Redesigning an antibody against a Stage 0 sporulation protein A homolog

The target is a Stage 0 sporulation protein A homolog from Bacillota: MSIVKKLVDVMNGSIEVETELGKETKFTLVLQHKVADNNLFLTKTDMSLVDEQQILQGKHVLLAEDNDLNAEIAITILEDMGLIVECIEDGIQCVTKMEQMPAKSYDLILMDVQMPHMDGYKATKTIRELSDEGKAHIPIVALTANAFEEDRKMAISKGMNDHIAKPIDVKKVEEVIISVLK

The starting binder is an antibody Fv: VH: QVQLVESGGGVVRPGRSLRLSCAASGFSLRFYDMNWVRQAPGKGLEWVAYINRLGNNKYYRDSVKGRFTISRDDSKNTLYLQMNSLRTEDTAVYYCARGPLGVPYDRGGRSPLAVWGLGTTVTVSS VL: DIVMTQSPLSLSVTPGEPASISCRSSQSLQNSEGVNYLDWYLQKPGHSPQLLIYLVKIRQSGVPDRFSGSGSGTEYTLKISRVEAEDVGVYYCMQRLTDSPTFGQGTKLEIK

In silico complex, binder last:
């Protein structure tokens, strides 16, 4: 039987799509016109990649970062992923913003753990104690100086969901943010 | 050190034009919405104009609409206000003002004015 | 345009004592999501204005915690818990609910 042929016909093209989608992503409709070696079916094969990019598109990030240069770099990276970014400069501003704004104003907080006045761990604790459940359970990702597993364990022990080491790496940021937004 | 420095003010007759510049240092202008605010001698603050960081949304107070044009050149890290058909009531100190970094949820195209310049004086008199 | 009315227009305060400044708008500054678009500014003598508080309650970085804001709808208050000599100047509220932000007329704070 030719399930492969039927899918090619549905996609209005010739198929060069490979056999089994590993548990993961697949590519581009151009594959429909590639020669024989690509038996991938674009509606199925690239669903994982498209779904992951759609997870990010238009999501609102609250970035707590006290260093303007670091924040500018982060905004550049995050906006290129389709995210909408608002910056605040310390943990007190972050807590006040979360108290004041409606529960669904932000999808994620990126929290620098070392900030003046109120550090990111203390701000996280305060947010988790908010009476509004939608605010209290917001995903929070730590921005840490190092990529060590102990830094990740520290962030999780303080009520955060994951961490990203500085300087921010585009691929790592994308992986972590998609993971916590799923 | 974050700084905004205005220039281009002066004394002109009604009907003339001036172009104000606002030079930014210590940060990249391209990340920020920008504003002009003025203050007539002995008077309060008056918002004049706004431009978003992409440069594709601009707003003006009614009394200057059609006469003033806000613009930005991010490659020169500079904000501009072109003031045409000046009137005596345009006499003021003019400040440029920077919004906060990355305000993604802008309801109506304006932001809080977090950083202010030093001001430049425009006097329009006969 | 939304008219912003401040009260009082002037006050004299003994150092260490509290101060309170009111700001009333001609219409609600609350958007459809319940957010109130009211900011506070201070202009010290001979200086450019500076942001103190935005969105009613959020203190700008570097602003002492003796400054606090409250209110909703059409009525807003700036409080200084213990006035210091450096707090002298003119205080302005500003609405930014609309595309045409407007300031109050200012409140001059002096030390007795």
């Amino acid at each position: 039987m030719s399930i492969v042929k039927k899918l090619v016909d549905v996609m209005n093209g010739s198929i060069e799509v490979e056999t089994e989608l590993g548990k993961e992503t697949k590519f581009t409709l151009v594959l429909q016109h590639k020669v024989a070696d690509n038996n991938l079916f674009l509606t199925k094969t690239d669903m994982s990649l498209v779904d992951e990019q759609q997870i990010l598109q238009g999501k609102h990030v609250l970035l707590a970062e006290d260093n303007d240069l670091n924040a500018e770099i982060a905004i550049t990276i995050l906006e290129d992923m389709g995210l909408i970014v608002e910056c605040i400069e310390d943990g007190i501003q972050c807590v006040t913003k979360m108290e004041q704004m409606p529960a669904k104003s932000y999808d994620l907080i990126l929290m620098d753990v070392q900030m003046p006045h109120m550090d990111g761990y203390k701000a996280t604790k305060t947010i988790r104690e908010l009476s509004d459940e939608g605010k209290a359970h917001i995903p929070i990702v730590a921005l840490t100086a190092n990529a060590f597993e102990e830094d990740r364990k520290m962030a999780i022990s303080k009520g955060m969901n994951d961490h990203i080491a500085k300087p921010i790496d585009v691929k790592k940021v994308e992986e972590v943010i998609i993971s916590v937004l799923k | 050190q974050v700084q905004l420095v205005e220039s281009g003010g002066g004394v002109v007759r009604p009907g003339r034009s001036l172009r104000l510049s606002c030079a930014a240092s210590g940060f990249s202008l391209r990340f920020y919405d920008m504003n002009w605010v003025r203050q007539a001698p002995g008077k309060g603050l008056e918002w004049v104009a706004y431009i978003n960081r992409l440069g594709n949304n601009k707003y003006y107070r009614d009394s200057v609409k059609g006469r003033f044009t806000i613009s930005r050149d991010d490659s020169k890290n500079t904000l501009y206000l072109q003031m045409n058909s000046l009137r005596t009531e345009d006499t003021a100190v003019y400040y440029c003002a920077r919004g906060p970094l990355g305000v993604p949820y802008d309801r109506g195209g304006r932001s809080p004015l977090a950083v202010w310049g030093l001001g430049t004086t425009v006097t329009v008199s006969s | 345009d939304i008219v912003m009315t401040q009260s009082p227009l002037s006050l004299s305060v003994t150092p260490g004592e509290p101060a309170s400044i009111s700001c009333r708008s001609s219409q609600s500054l609350q958007n459809s999501e319940g957010v109130n678009y009211l900011d506070w500014y201070l202009q010290k003598p001979g200086h450019s204005p500076q942001l103190l508080i935005y969105l009613v309650k959020i203190r700008q970085s570097g602003v002492p915690d003796r400054f606090s804001g409250s209110g909703s709808g059409t009525e807003y208050t700036l409080k200084i818990s213990r006035v210091e000599a450096e707090d002298v100047g003119v205080y302005y509220c500003m609405q930014r609910l609309t595309d045409s932000p407007t300031f109050g007329q200012g409140t001059k704070l002096e030390i007795k």

Binder residues are marked heavy or light, and all others belong to the target. Numbering runs sequentially along each chain. Every structure and outcome here is computed, and none is measured.

At one end of the site, heavy Phe31, Tyr32, Arg53 and Leu101 meet a target helix that mixes acidic Glu72 and Glu79 with nonpolar Ala71 and Ile75. At the other, light CDR-L2 lies along a helix bearing Gln93, Thr96, Lys97 and Gln100. Each design modifies the incumbent, the best binder so far.

Heavy Phe31, in CDR-H1, rests against Glu72 and Ile75. Would the antibody bind better or worse after heavy F31K? Worse, by prediction. The lysine trades that packing for a hydrogen bond to Thr76, and light Ser61 loses its bond to Gln93. A flexible, charged chain seems a poor substitute for a ring here, despite the nearby acids.

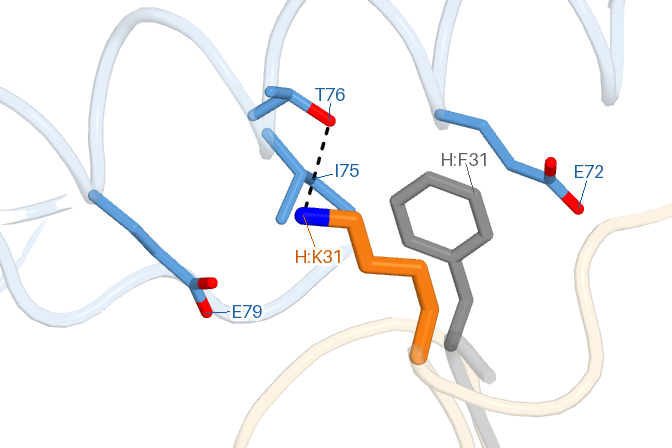
Heavy F31K beside Glu72, Ile75 and Thr76, with the old side chain gray, the new one orange and target residues blue. Dashes in these pictures mark polar contacts in a single prediction; a bond that most other predictions lack is treated as absent in the text.

Heavy Phe27, in the same loop, only grazes Glu72. Suppose heavy F27W were present: would this be a poorer binder? No, it is predicted to be about as good, so the incumbent stays. Tryptophan also just brushes Glu72, while light Ser61 loses its bond to Gln93. The position is probably too peripheral for a larger ring to help.

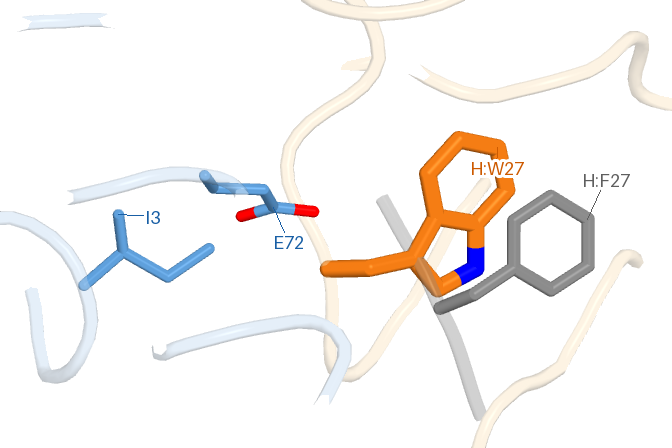
Heavy F27W with target Ile3 and Glu72.

Heavy Leu101, in CDR-H3, nestles among Ala71, Glu72, Ile75 and Cys87, and light Ile58, in CDR-L2, covers Gln93, Thr96 and Lys97. With peripheral heavy Phe27 also changing, what is the predicted effect of heavy F27K + heavy L101T + light I58Q? Strongly negative. No reliable bound structure emerges. Making two nonpolar contact residues polar is a plausible cause, but the three changes cannot be separated.

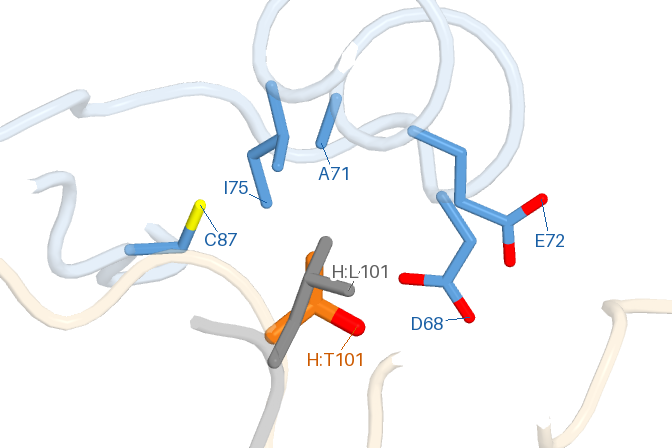
Heavy L101T, laid onto the earlier pose, near Ala71, Glu72, Ile75 and Cys87.

Return to heavy Phe31, against Glu72 and Ile75. Would heavy F31H bind more weakly than the incumbent, or more strongly? More strongly, the prediction says, and the change is kept. Histidine stays against Glu72 but gives up Ile75. A polar ring may suit the acidic neighbor, though the contacts alone do not explain the gain.

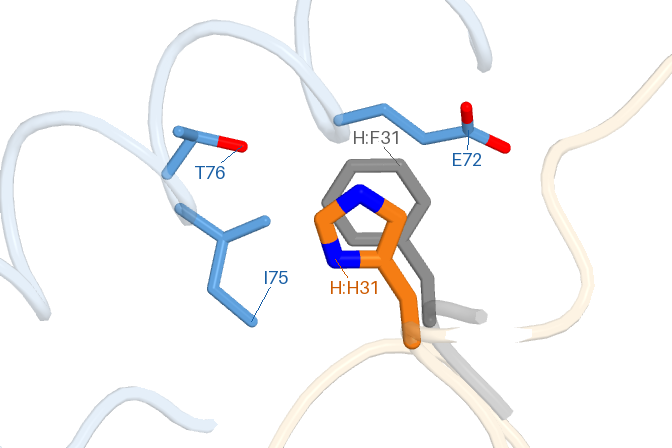
Heavy F31H beside Glu72, Ile75 and Thr76.

Heavy Asp106 and Arg107, in CDR-H3, have no lasting contact with the target. Would binding be better or worse after heavy D106P + heavy R107Y? Better, as modelled, and both are carried forward. The proline meets Met101, while the tyrosine lies against Leu7 and His60 and hydrogen-bonds to the latter. Heavy Tyr105 also gains a backbone hydrogen bond to Lys97. The pair apparently turns an idle stretch into contact surface, with each one's share unknown.

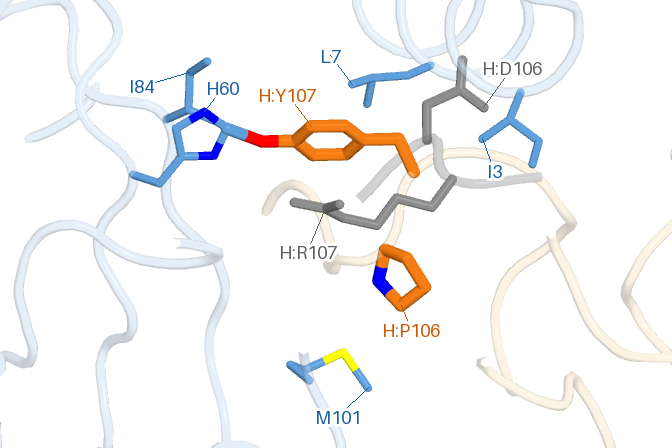
Heavy D106P + heavy R107Y near Leu7, His60 and Met101, with the old binder laid onto the new pose.

Heavy His31 still touches Glu72. Suppose heavy H31F restored the original ring: would binding suffer? No, it is expected to be similar, and the incumbent keeps histidine. Phenylalanine also touches Glu72. Heavy Leu54 gains packing with Val10 and light Tyr54 with Gln93, while heavy Tyr105 leaves Met101 and light Ser61 loses a bond to Glu89. Histidine's earlier advantage seems to depend on context.

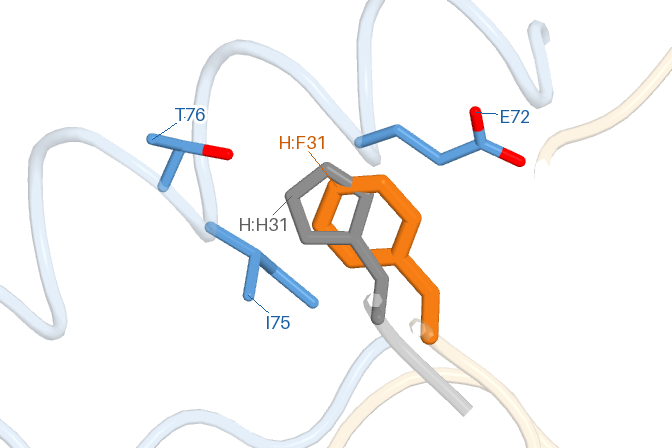
Heavy H31F beside Glu72, Ile75 and Thr76.

Heavy His31 touches Glu72, heavy Leu101 contacts Ala71, Glu72, Ile75 and Cys87, and light Gln60, in CDR-L2, skims Glu89 and Gln93. Would heavy H31F + heavy L101P + light Q60K weaken binding or strengthen it? Strengthen it, by prediction, and all three join the incumbent. The phenylalanine covers Glu72 and Ile75, and the proline retains Ala71 and Cys87. The lysine lies against Glu89 and forms a salt bridge with it, while light Ser61's bond to Glu89 becomes a backbone one. Heavy Tyr105 picks up His60, and light Leu55 picks up Lys97. Charge pairing and a stiffer CDR-H3 could both contribute, whereas the reversion alone is neutral.

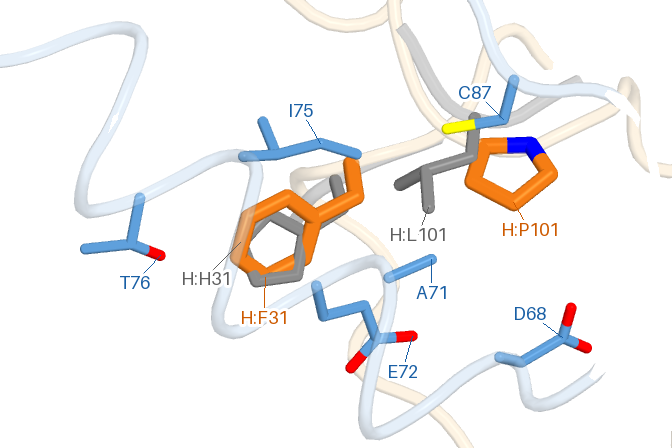
Heavy L101P + heavy H31F among Ala71, Glu72, Ile75 and Cys87.

Heavy Tyr32, in CDR-H1, leans on Glu72 and hydrogen-bonds to it, heavy Pro106 touches Met101, and light Arg59, in CDR-L2, makes a backbone hydrogen bond to Gln93. What is the computed effect of heavy Y32W + heavy P106L + light R59S? Sharply negative. The complex is too uncertain to read contacts from. Losing the tyrosine hydroxyl or the proline's rigidity might be responsible, though the serine cannot be cleared.

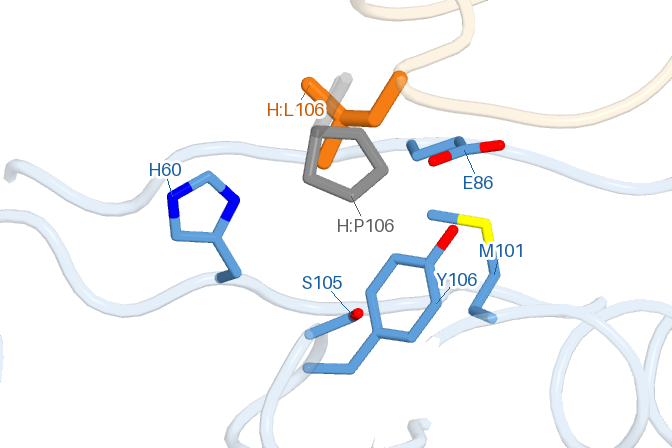
Heavy P106L with target Met101, Ser105 and Tyr106.

Heavy Val103, in CDR-H3, sits against Ile84 and pairs backbone to backbone with Val85 on a target strand. Would the antibody bind better or worse after heavy V103W? Neither, by prediction, so valine stays. Tryptophan preserves both contacts and adds a hydrogen bond to Glu79, but the binder shifts. Accommodating the bulk may offset the new bond.

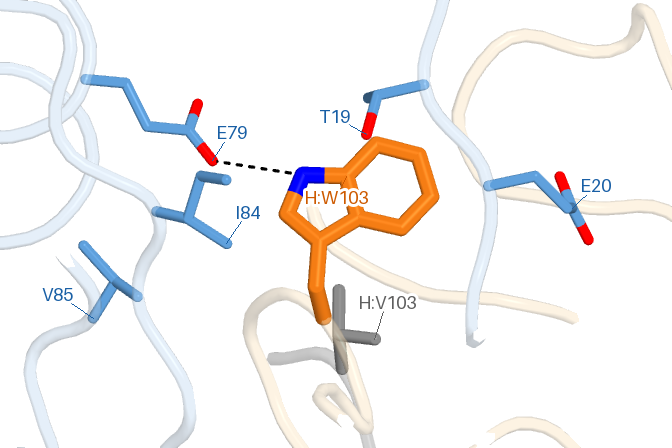
Heavy V103W near Glu79, Ile84 and Val85.

In the incumbent, heavy Phe27 brushes Leu69 and Glu72, and heavy Tyr107 no longer holds a consistent contact. Would heavy F27W + heavy Y107L make a poorer binder? No, the two are modelled as about equal, and neither change is kept. Tryptophan remains marginal, and leucine reaches His60 and Ile84 as the binder repositions. Added contacts evidently need not bring a predicted gain.

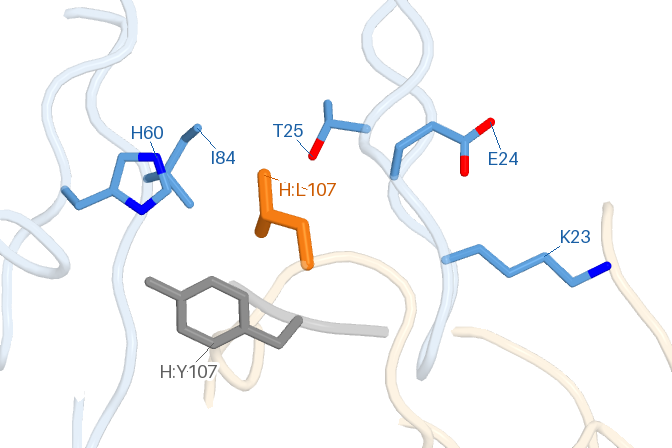
Heavy Y107L near His60 and Ile84, with the old binder laid onto the new pose.

Heavy Pro101 fits against Ala71 and Cys87, heavy Tyr107 lacks a settled partner, and light Lys57, in CDR-L2, just reaches Thr96 and Gln100. What effect is expected from heavy P101T + heavy Y107V + light K57Q? A very negative one. The binder cannot be placed with confidence. Both designs with threonine at heavy 101 fare this way, which suggests a need for a nonpolar residue, although neither isolates the change.

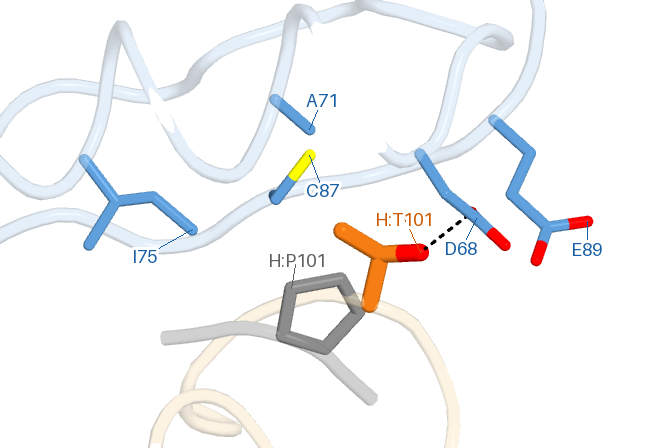
Heavy P101T among Ala71, Ile75 and Cys87.

Heavy Tyr32 holds Glu72 by packing and a hydrogen bond, and light Tyr54, a framework residue, hydrogen-bonds to Gln93. Would heavy Y32R + light Y54L be weaker than the incumbent, or stronger? Far weaker, as computed. Arginine abandons Glu72 for a salt bridge with Asp68, and leucine finds no stable partner. Heavy Phe27 gains Asp68, heavy Pro101 trades Ala71 for Ile75, heavy Tyr105 leaves His60, and light Leu55 leaves Lys97. The salt bridge apparently cannot repay the lost hydrogen bonds and disturbed packing.

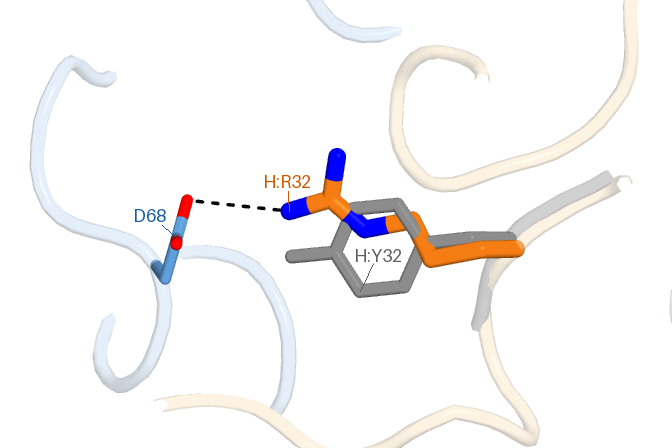
Heavy Y32R beside Asp68, with the old binder laid onto the new pose.

Heavy Ser28, in CDR-H1, makes a backbone hydrogen bond to Glu72, heavy Val103 contacts Ile84 and Val85, and light Arg96, in CDR-L3, has no regular target partner. Would binding be better or worse after heavy S28G + heavy V103S + light R96G? Better, by prediction, and this becomes the incumbent. Heavy Gly28 keeps its bond, and light Gly96 remains unengaged. Heavy Ser103 gives up Ile84 but keeps the backbone pairing and adds a hydrogen bond to the backbone of Val85, while heavy Tyr105 leaves His60. A small hydroxyl group may suit this strand edge, though the glycines could also matter.

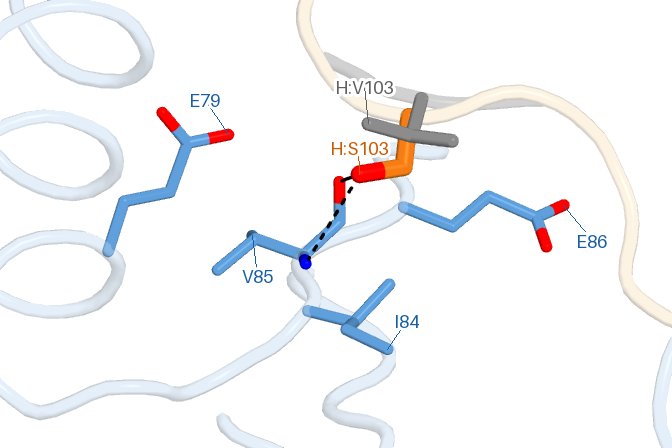
Heavy V103S beside Ile84, Val85 and Glu86.

Light Tyr54 still hydrogen-bonds to Gln93. Suppose light Y54L were made alone: would the binder be poorer? Yes, it is predicted to be, so tyrosine stays. Leucine loses hold of the target, although light Ile58 gains contact with Gln100. The tyrosine's reach and hydroxyl probably matter, and their loss may explain part of the earlier drop with heavy Y32R.

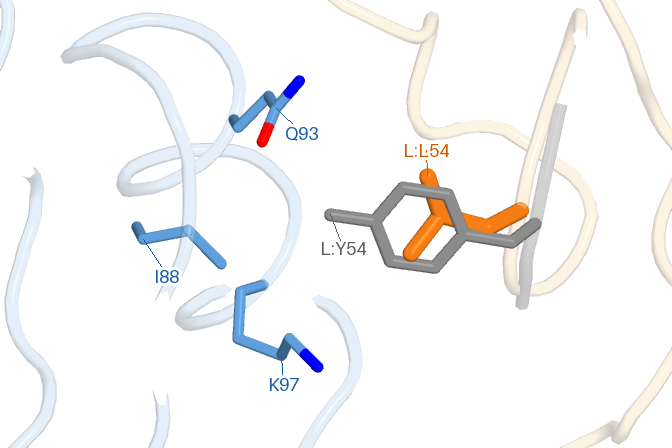
Light Y54L near Ile88, Gln93 and Lys97.

Heavy Tyr32 bonds to Glu72, heavy Ser103 bonds to Val85, and light Ile58 spans Gln93, Thr96 and Lys97. What is the predicted effect of heavy Y32F + heavy S103G + light I58F? Severely negative. No trustworthy arrangement of the complex results. Removing two bonding hydroxyls and crowding the helix with a ring are plausible causes that this design cannot tell apart.

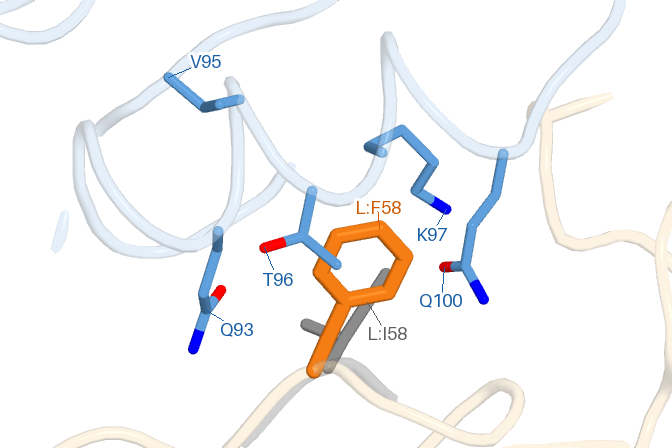
Light I58F, laid onto the earlier pose, near Gln93, Thr96 and Lys97.

The best design overall carries heavy S28G + L101P + V103S + D106P + R107Y and light Q60K + R96G, and is predicted to bind far better than the start. In its confidently modelled interface, heavy Pro106 and Tyr107 settle on the target loop around Met101 and Ser105.

Its sequence is: VH: QVQLVESGGGVVRPGRSLRLSCAASGFGLRFYDMNWVRQAPGKGLEWVAYINRLGNNKYYRDSVKGRFTISRDDSKNTLYLQMNSLRTEDTAVYYCARGPPGSPYPYGGRSPLAVWGLGTTVTVSS VL: DIVMTQSPLSLSVTPGEPASISCRSSQSLQNSEGVNYLDWYLQKPGHSPQLLIYLVKIRKSGVPDRFSGSGSGTEYTLKISRVEAEDVGVYYCMQGLTDSPTFGQGTKLEIK

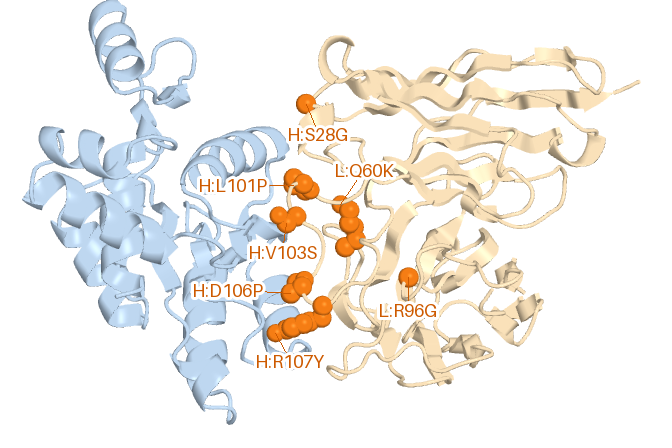
The whole final complex, with the target pale blue, the binder pale orange and side chains that differ from the start as orange spheres.

Along the target's acidic helix, the predictions favor a ring at heavy 31, either phenylalanine or histidine, and a tyrosine at heavy 32 to bond with Glu72. Heavy Arg53 and Arg98 pair with target Glu79 and Asp68, though neither is varied. In CDR-H3, the favored combination has nonpolar proline at heavy 101, serine at heavy 103 against the Val85 backbone, and proline and tyrosine at heavy 106 and 107. On the light chain, it has Tyr54 bonding to target Gln93, light Ile58 lying on that helix, and a positive charge at light 60 facing Glu89.

The predictions disfavor lysine at heavy 31 and leucine at light 54, each tested alone. Threonine at heavy 101 and replacements for heavy Tyr32 or light Ile58 also look risky, though that evidence comes only from combined changes. Extra bulk at heavy 27 or 103 brings no predicted benefit.